# Fitting a minibinder to the charged and greasy surface of a DUF6973 protein

This site on a DUF6973 domain-containing protein from Treponema pedis posed a familiar chemical problem: exposed hydrophobic side chains lay among lysines and carboxylates. A binder had to cover the greasy parts without stripping water from charges and leaving them unpaired. All structures and binding outcomes here were computed from models of the complex, not measured.

Target sequence: MKRDEGSERGAFRHALWQSIIASKDGFSVATDIGNGHDKDILKMNKPPYADLESADAFAEQLNNIIGRGIGLDNTNASPSELAKMVLDEFHTNGLFTVTKNEDGSYGAQYTRLSKEEYDYAIGILNKLNEKGLINK

Starting 80-residue minibinder: MRRRDIARRLLRELREVPGEPPYELLEEAVDLARDAAVAYKPVRMLKRMALREYAETGDLKQAIITFLERAVRALEELGD

Here is the predicted structure of the unmutated complex.
Amino acid sequence: MKRDEGSERGAFRHALWQSIIASKDGFSVATDIGNGHDKDILKMNKPPYADLESADAFAEQLNNIIGRGIGLDNTNASPSELAKMVLDEFHTNGLFTVTKNEDGSYGAQYTRLSKEEYDYAIGILNKLNEKGLINK
Amino acid sequence: MRRRDIARRLLRELREVPGEPPYELLEEAVDLARDAAVAYKPVRMLKRMALREYAETGDLKQAIITFLERAVRALEELGD
């Protein structure tokens, strides 16, 4: 989706998606399904990139790697538990988003959610948890 | 062979290559990083720092070298 390419929302979705698969079905299955074997970084062109789509693909791979790690640590966790863990990670350490360089090229940037963004996202997650099934 | 011994060997070999490393050497480094990151959460954080460095610089060889320097120390401290 071009609207979410390189965005914080896109970063969250990719990390969460991979964390759910890794938590439920295992690290190897998440890797295979994601088309995101760690070695796939070696097959990609080096940053920076000429276009947003290439930078987004790179950022997605990096966020998939982070999400698989979260899922590995949390076997059979619920999607809402994993969503909280991914938000905690995003706020504490960061996920990768796309940035536009001064020369017009695109790269990936390690970006943290601000406290305000985190609190807002947690508030939304808590309301979805109240309903028990809306998560992703 | 222990992961720290593999890491030391890869670090030595990467430092000795004057230009682009052989693909197989890069694959070994990525495999080691994955295996160690699966085994140890602190190494997982080091891998993330290396991914950040690569994203910022475009220099994969140097990002791997920095990772291995830190990973050798971390694996020793973790008793690997």

Each mutant was made from, and compared with, the working design, meaning the best one up to that point. Residues belong to the binder unless labelled as the target's.

## Helices 2 and 3 and the nearby loop

The E27→F, R52→M mutant was predicted to bind far less strongly than the starting design. E27 had rested against target K39, and R52 against target F96 and Y110. The mutant could not be placed reliably, so its contacts were unknown. Removing an acid beside a lysine may have hurt, but neither substitution was tested alone.

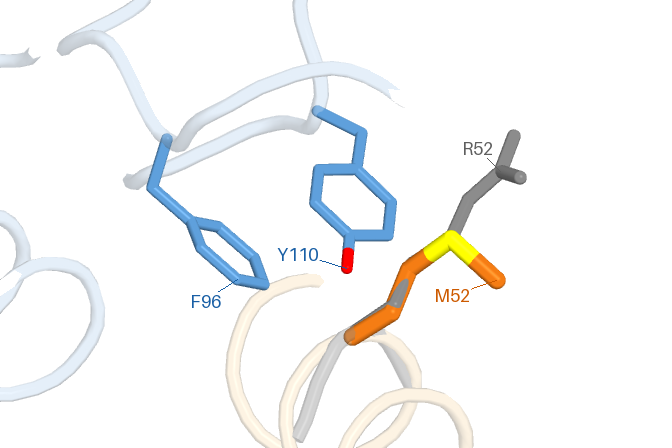
R52→M near target F96 and Y110, with the old side chain gray, the new one orange and target residues blue. Only one of the repeated predictions is pictured each time, with dashes for its possible hydrogen bonds; the discussion ignores those that don't recur across predictions.

The predicted effect of Y23→F with L51→Q on binding was strongly unfavorable. Y23 had touched target L42, while L51 sat against target L62 and I65. No dependable complex emerged, plausibly because a polar amide is costly to bury among aliphatic side chains.

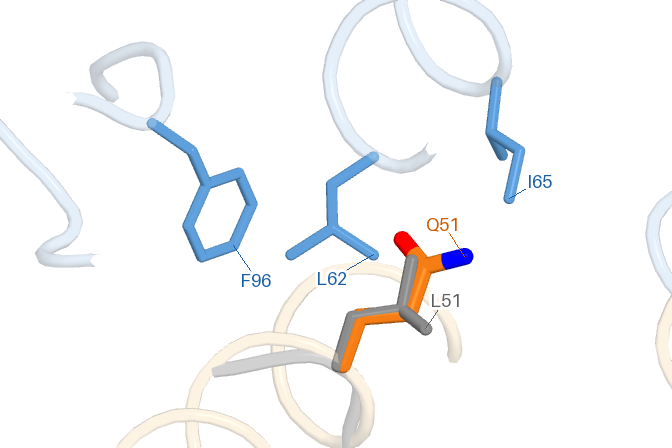
L51→Q, overlaid on the earlier pose, with target L62, I65 and F96.

For E20→Y with L51→V, the computed binding verdict was much worse. Tyrosine removed the charge behind loop residue E20's salt bridge to target K46, and valine shortened the side chain facing target L62 and I65. Either could have mattered, and the docking became uncertain.

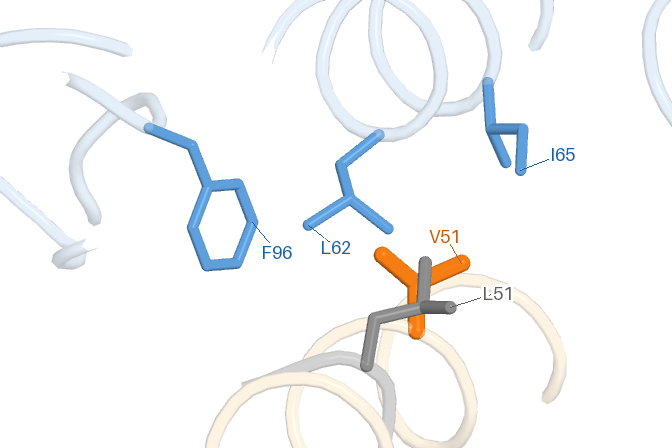
L51→V beside target L62, I65 and F96.

## Helix 4 at the rim

As for L60→P with R73→V, the model predicted tighter binding. L60 had only grazed target L42, whereas proline lay against target K46. Position 73 had no lasting contact either way. Elsewhere, target F96 traded its contact with R52 for one with L51, suggesting a shift in seating. Credit could not be divided, and both substitutions entered the working design.

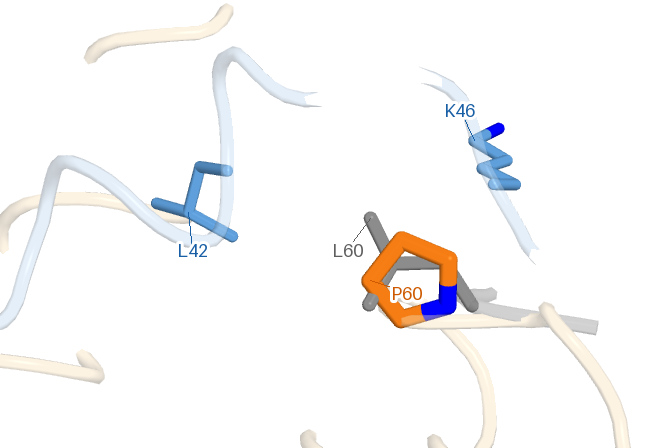
L60→P with target L42 and K46.

## The binding face of helices 2 and 3

The Y23→T, L26→A mutant was expected to bind far less strongly than the working design. Both original side chains had covered target L42 from helix 2. Shrinking them together probably left that leucine exposed, though there was no trustworthy pose to confirm it.

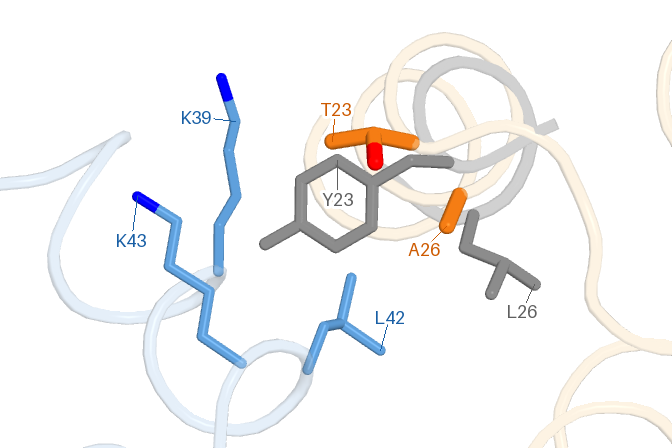
Y23→T and L26→A, overlaid on the earlier pose, with target K39, L42 and K43.

Swapping the basic residues, K47→R with R48→K, had a strongly unfavorable effect on modelled binding. Their respective salt bridges to target D38 and E89 both survived. However, K48 lay against target I66 and lacked arginine's packing and hydrogen bond with target Y110. Conserving charge was evidently not enough.

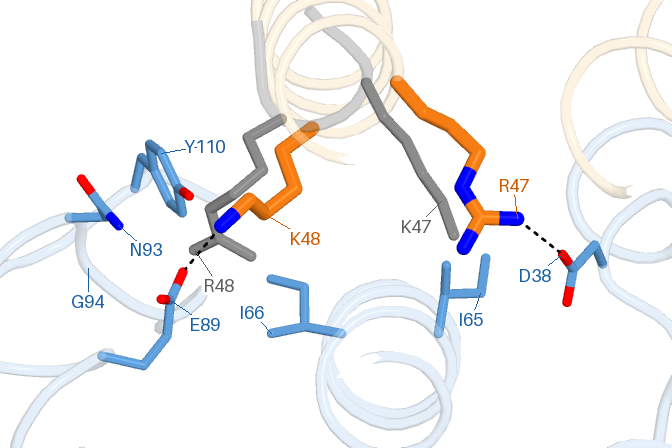
K47→R and R48→K among target D38, I66, E89 and Y110.

The verdict on E20→W with L51→I was a large drop in predicted binding. E20 had paired with target K46, and L51 by now touched target L62, I65, I66 and F96. No convincing arrangement was found. Isoleucine is just as greasy as leucine, so its branching or the loss of E20's charge may have been responsible.

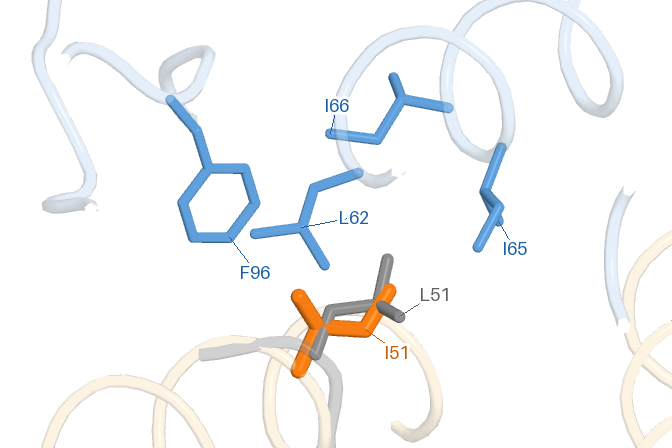
L51→I, superimposed on the earlier pose, with target L62, I65, I66 and F96.

With L26→F and R34→K, the binder was predicted to hold on far more loosely. L26 had met target L42, while R34 hydrogen-bonded to target N35 and touched target L72. The new contacts could not be read reliably. A ring might have crowded the leucine, and lysine offers fewer hydrogen-bonding options than arginine.

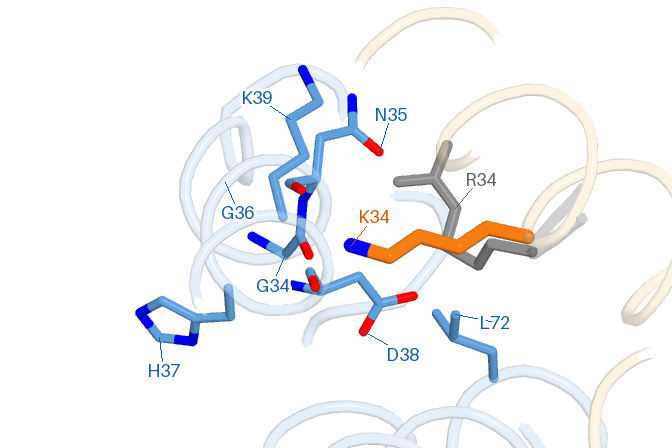
R34→K, overlaid on the earlier pose, near target N35, D38 and L72.

The Y23→R, K47→R mutant bound far less strongly than the working design in the prediction. Position 23 moved from target L42 to target K43, and R47 kept the bridge to target D38. V38 also lost target L72. Reduced hydrophobic cover may have contributed, but neither substitution could be singled out.

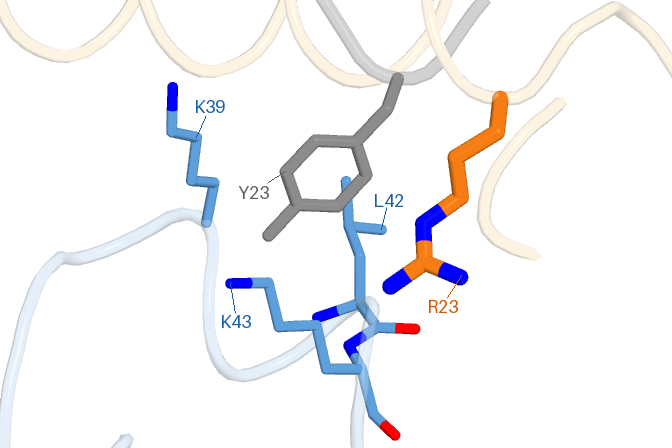
Y23→R beside target K39, L42 and K43.

The computed effect of E27→Q with A55→I was strongly unfavorable. E27 had lain against target K39, and A55 against target F96. The mutant's placement was uncertain, leaving two plausible causes: a neutralized acid beside the lysine, and too much bulk where a methyl group had fitted.

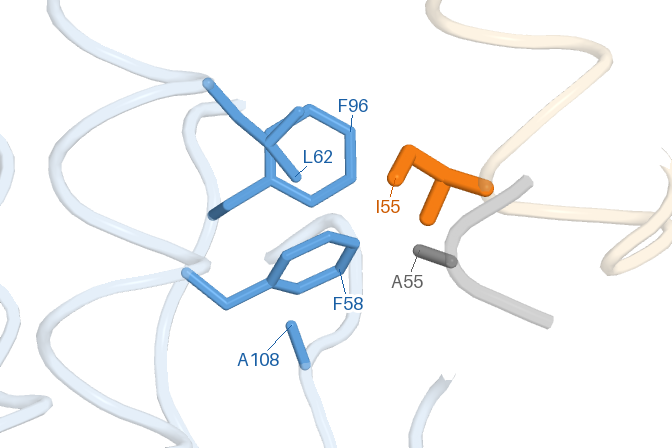
A55→I among target F58, L62, F96 and A108.

For R34→L with V38→E, predicted binding worsened sharply. Both original residues had touched target L72, and R34 had hydrogen-bonded to target N35. No reliable complex formed in the model. A leucine side chain cannot make that bond, and a carboxylate was probably a poor neighbor for target L72.

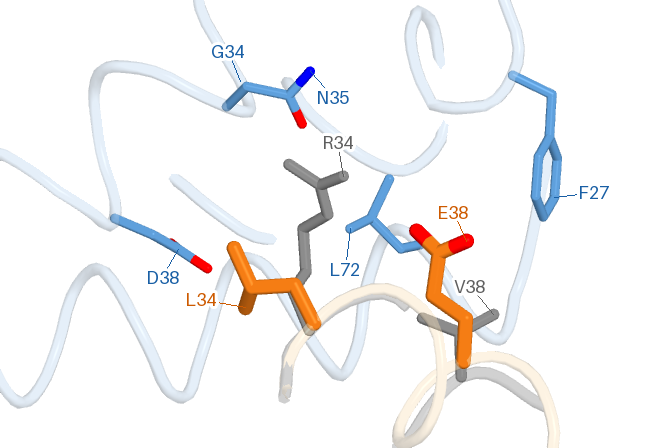
R34→L and V38→E, overlaid on the earlier pose, with target F27, N35 and L72.

As for Y23→R with P60→L, modelled binding was tighter. This time R23 stayed against target L42 and hydrogen-bonded to its backbone, a dual role that suits arginine's greasy stem and polar tip. The restored L60 gave up target K46 and only brushed target L42. Y54 gained target K46 and A55 gained target F58, although E20's salt bridge disappeared.

Both substitutions were carried forward. The earlier Y23→R mutant had carried R47 and P60, so its loss apparently depended on one or both of those.

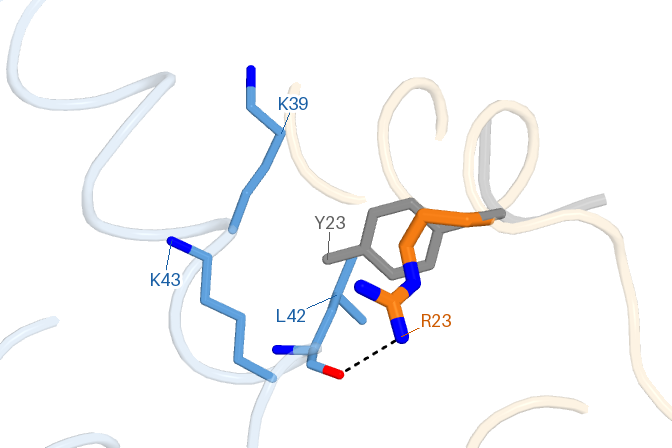
Y23→R with target K39, L42 and K43.

## Around the target's charged side chains

The R34→T, R48→Y mutant was predicted to bind about as strongly as the working design. R34 had touched target D38 and L72, and threonine hydrogen-bonded to that aspartate. Y48 exchanged arginine's contacts with target E89 and Y110 for packing against target I66. The new interactions may have offset the lost ones, and the pair was not kept.

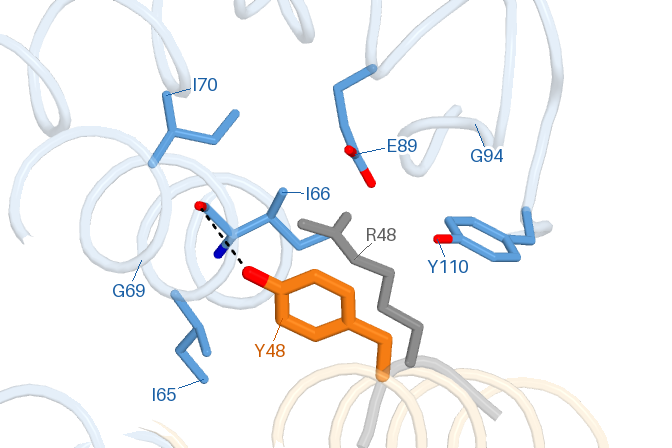
R48→Y near target I66, E89 and Y110.

The expected effect of V30→I with D31→E on binding was strongly unfavorable. I30 kept valine's neighbors, target D38, K39 and L42, but E31 lost aspartate's salt bridge to target K39. R23's hydrogen bond to the target backbone also vanished. Each substitution added just one carbon, suggesting little spare room along this stretch.

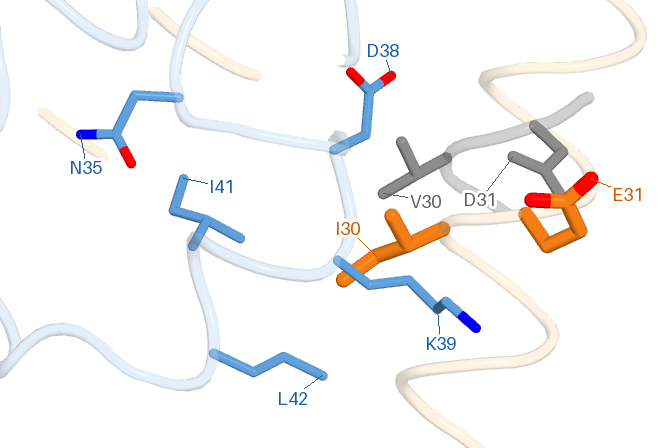
V30→I and D31→E facing target D38, K39 and L42.

The computed verdict on K47→N with L60→G was much weaker binding. The short, neutral asparagine lost the salt bridge to target D38, and glycine lost a marginal contact with target L42. The missing ion pair seemed the likelier cause, though glycine could also have loosened helix 4.

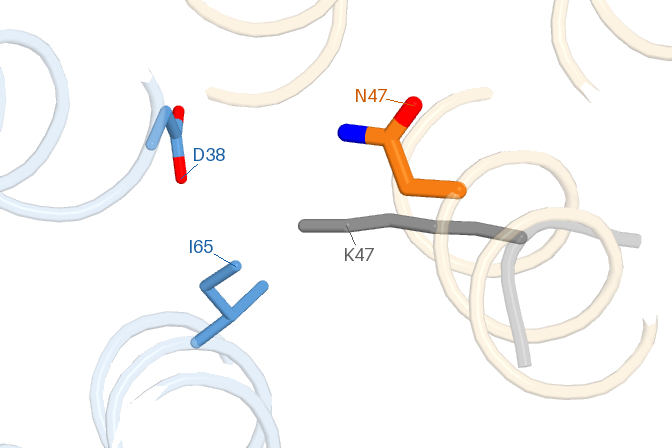
K47→N near target D38 and I65.

With V30→H and K47→L, the predicted grip was far looser. Histidine kept target L42 but lost target D38 and K39, while L47 merely skimmed target I65 and could not pair with target D38. R23, L26 and E27 also lost packing, as though the bulkier histidine had displaced helix 2.

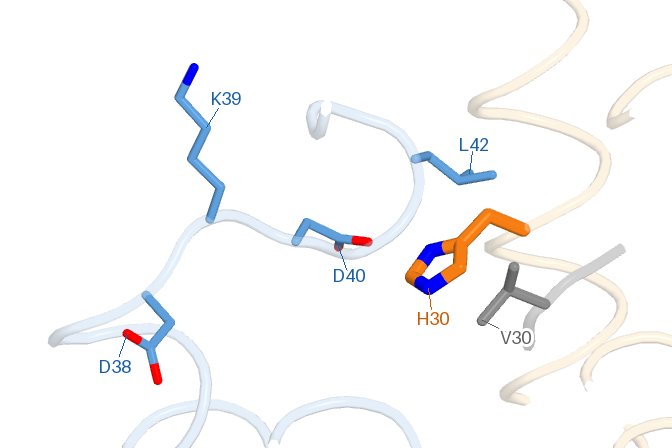
V30→H beside target D38, K39 and L42.

## Outside the contact surface

The D5→E, M49→E mutant was predicted to bind more strongly than the working design. Neither position, in helices 1 and 3 respectively, touched the target consistently before or after. R48 gained hydrogen bonds to target Y110 and the backbone of target G94, while A55 lost target A108. Direct contacts did not explain the improvement, though altered charge or helix behavior might have. Both substitutions were kept.

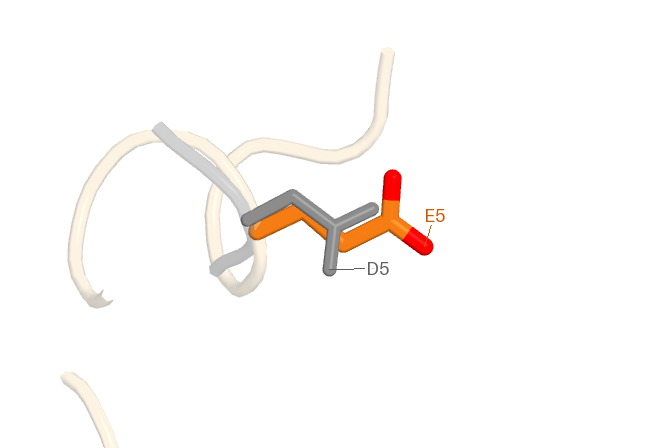
D5→E, with no target residue close enough to draw.

## The edges of the binding face

The modelled effect of R23→E with E27→D was strongly unfavorable. E23 no longer touched target L42, and the shorter D27 kept target K39 but also let go of that leucine. Acids might look attractive near the target's lysines, but covering the leucine appeared to matter more.

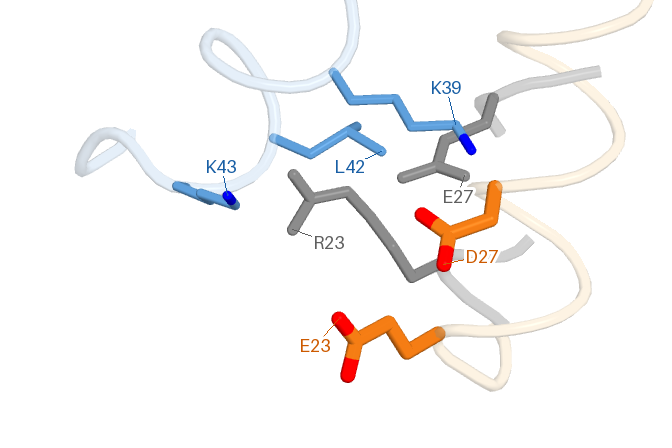
R23→E and E27→D near target K39, L42 and K43.

For M45→Y with R48→H, predicted binding held about steady. Tyrosine settled against target N93, which methionine had hardly reached. Histidine replaced arginine's network with target E89, N93, G94 and Y110 by a hydrogen bond to target E89 and packing against target I66. This looked like another even trade, and the working design stayed unchanged.

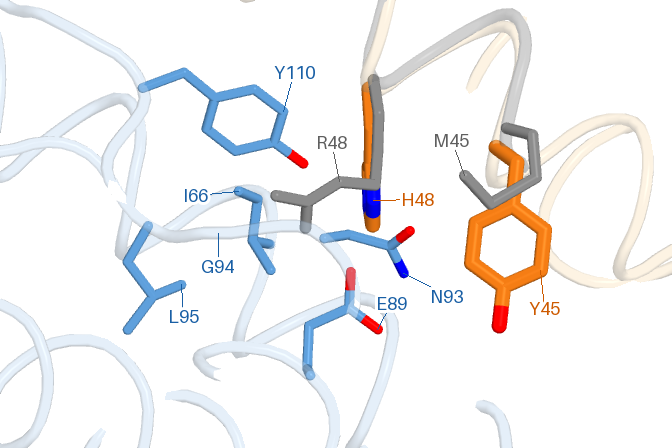
M45→Y and R48→H among target I66, E89, N93 and Y110.

## What this target wants from a binder

The best design carried D5→E, Y23→R, M49→E and R73→V, with position 60 back at leucine. It was predicted to bind far better than the start.

Final sequence: MRRREIARRLLRELREVPGEPPRELLEEAVDLARDAAVAYKPVRMLKREALREYAETGDLKQAIITFLERAVVALEELGD

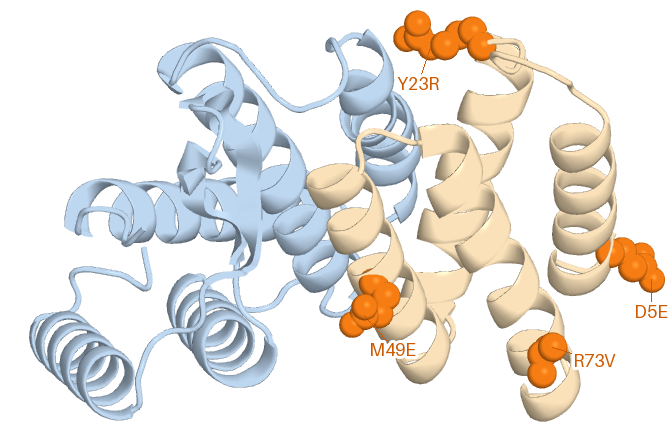
The final complex, with the target pale blue, the binder pale orange and side chains that differ from the start as orange spheres.

The predictions favored close hydrophobic packing bordered by well-placed charges. On helix 2, R23, L26, E27 and a compact V30 covered target L42, while R34 and V38 met target L72. On helix 3, L51 lay against target I65 and F96, aromatic Y54 and small A55 against target F58, and R52 against target Y110. Around these, D31 paired with target K39, R44 with target D73, and K47 with target D38.

Every mutant that replaced L51 or K47 fared far worse in the models, even with a similar side chain, so leucine and lysine were the preferred choices. Position 48 was more forgiving, accepting tyrosine alongside T34 and histidine alongside Y45.

The predictions argued against shortening the side chains over target L42, enlarging positions 30 or 55, lengthening D31, and putting an acid at position 38. Because substitutions always came in pairs, each of these single-position preferences remained an inference.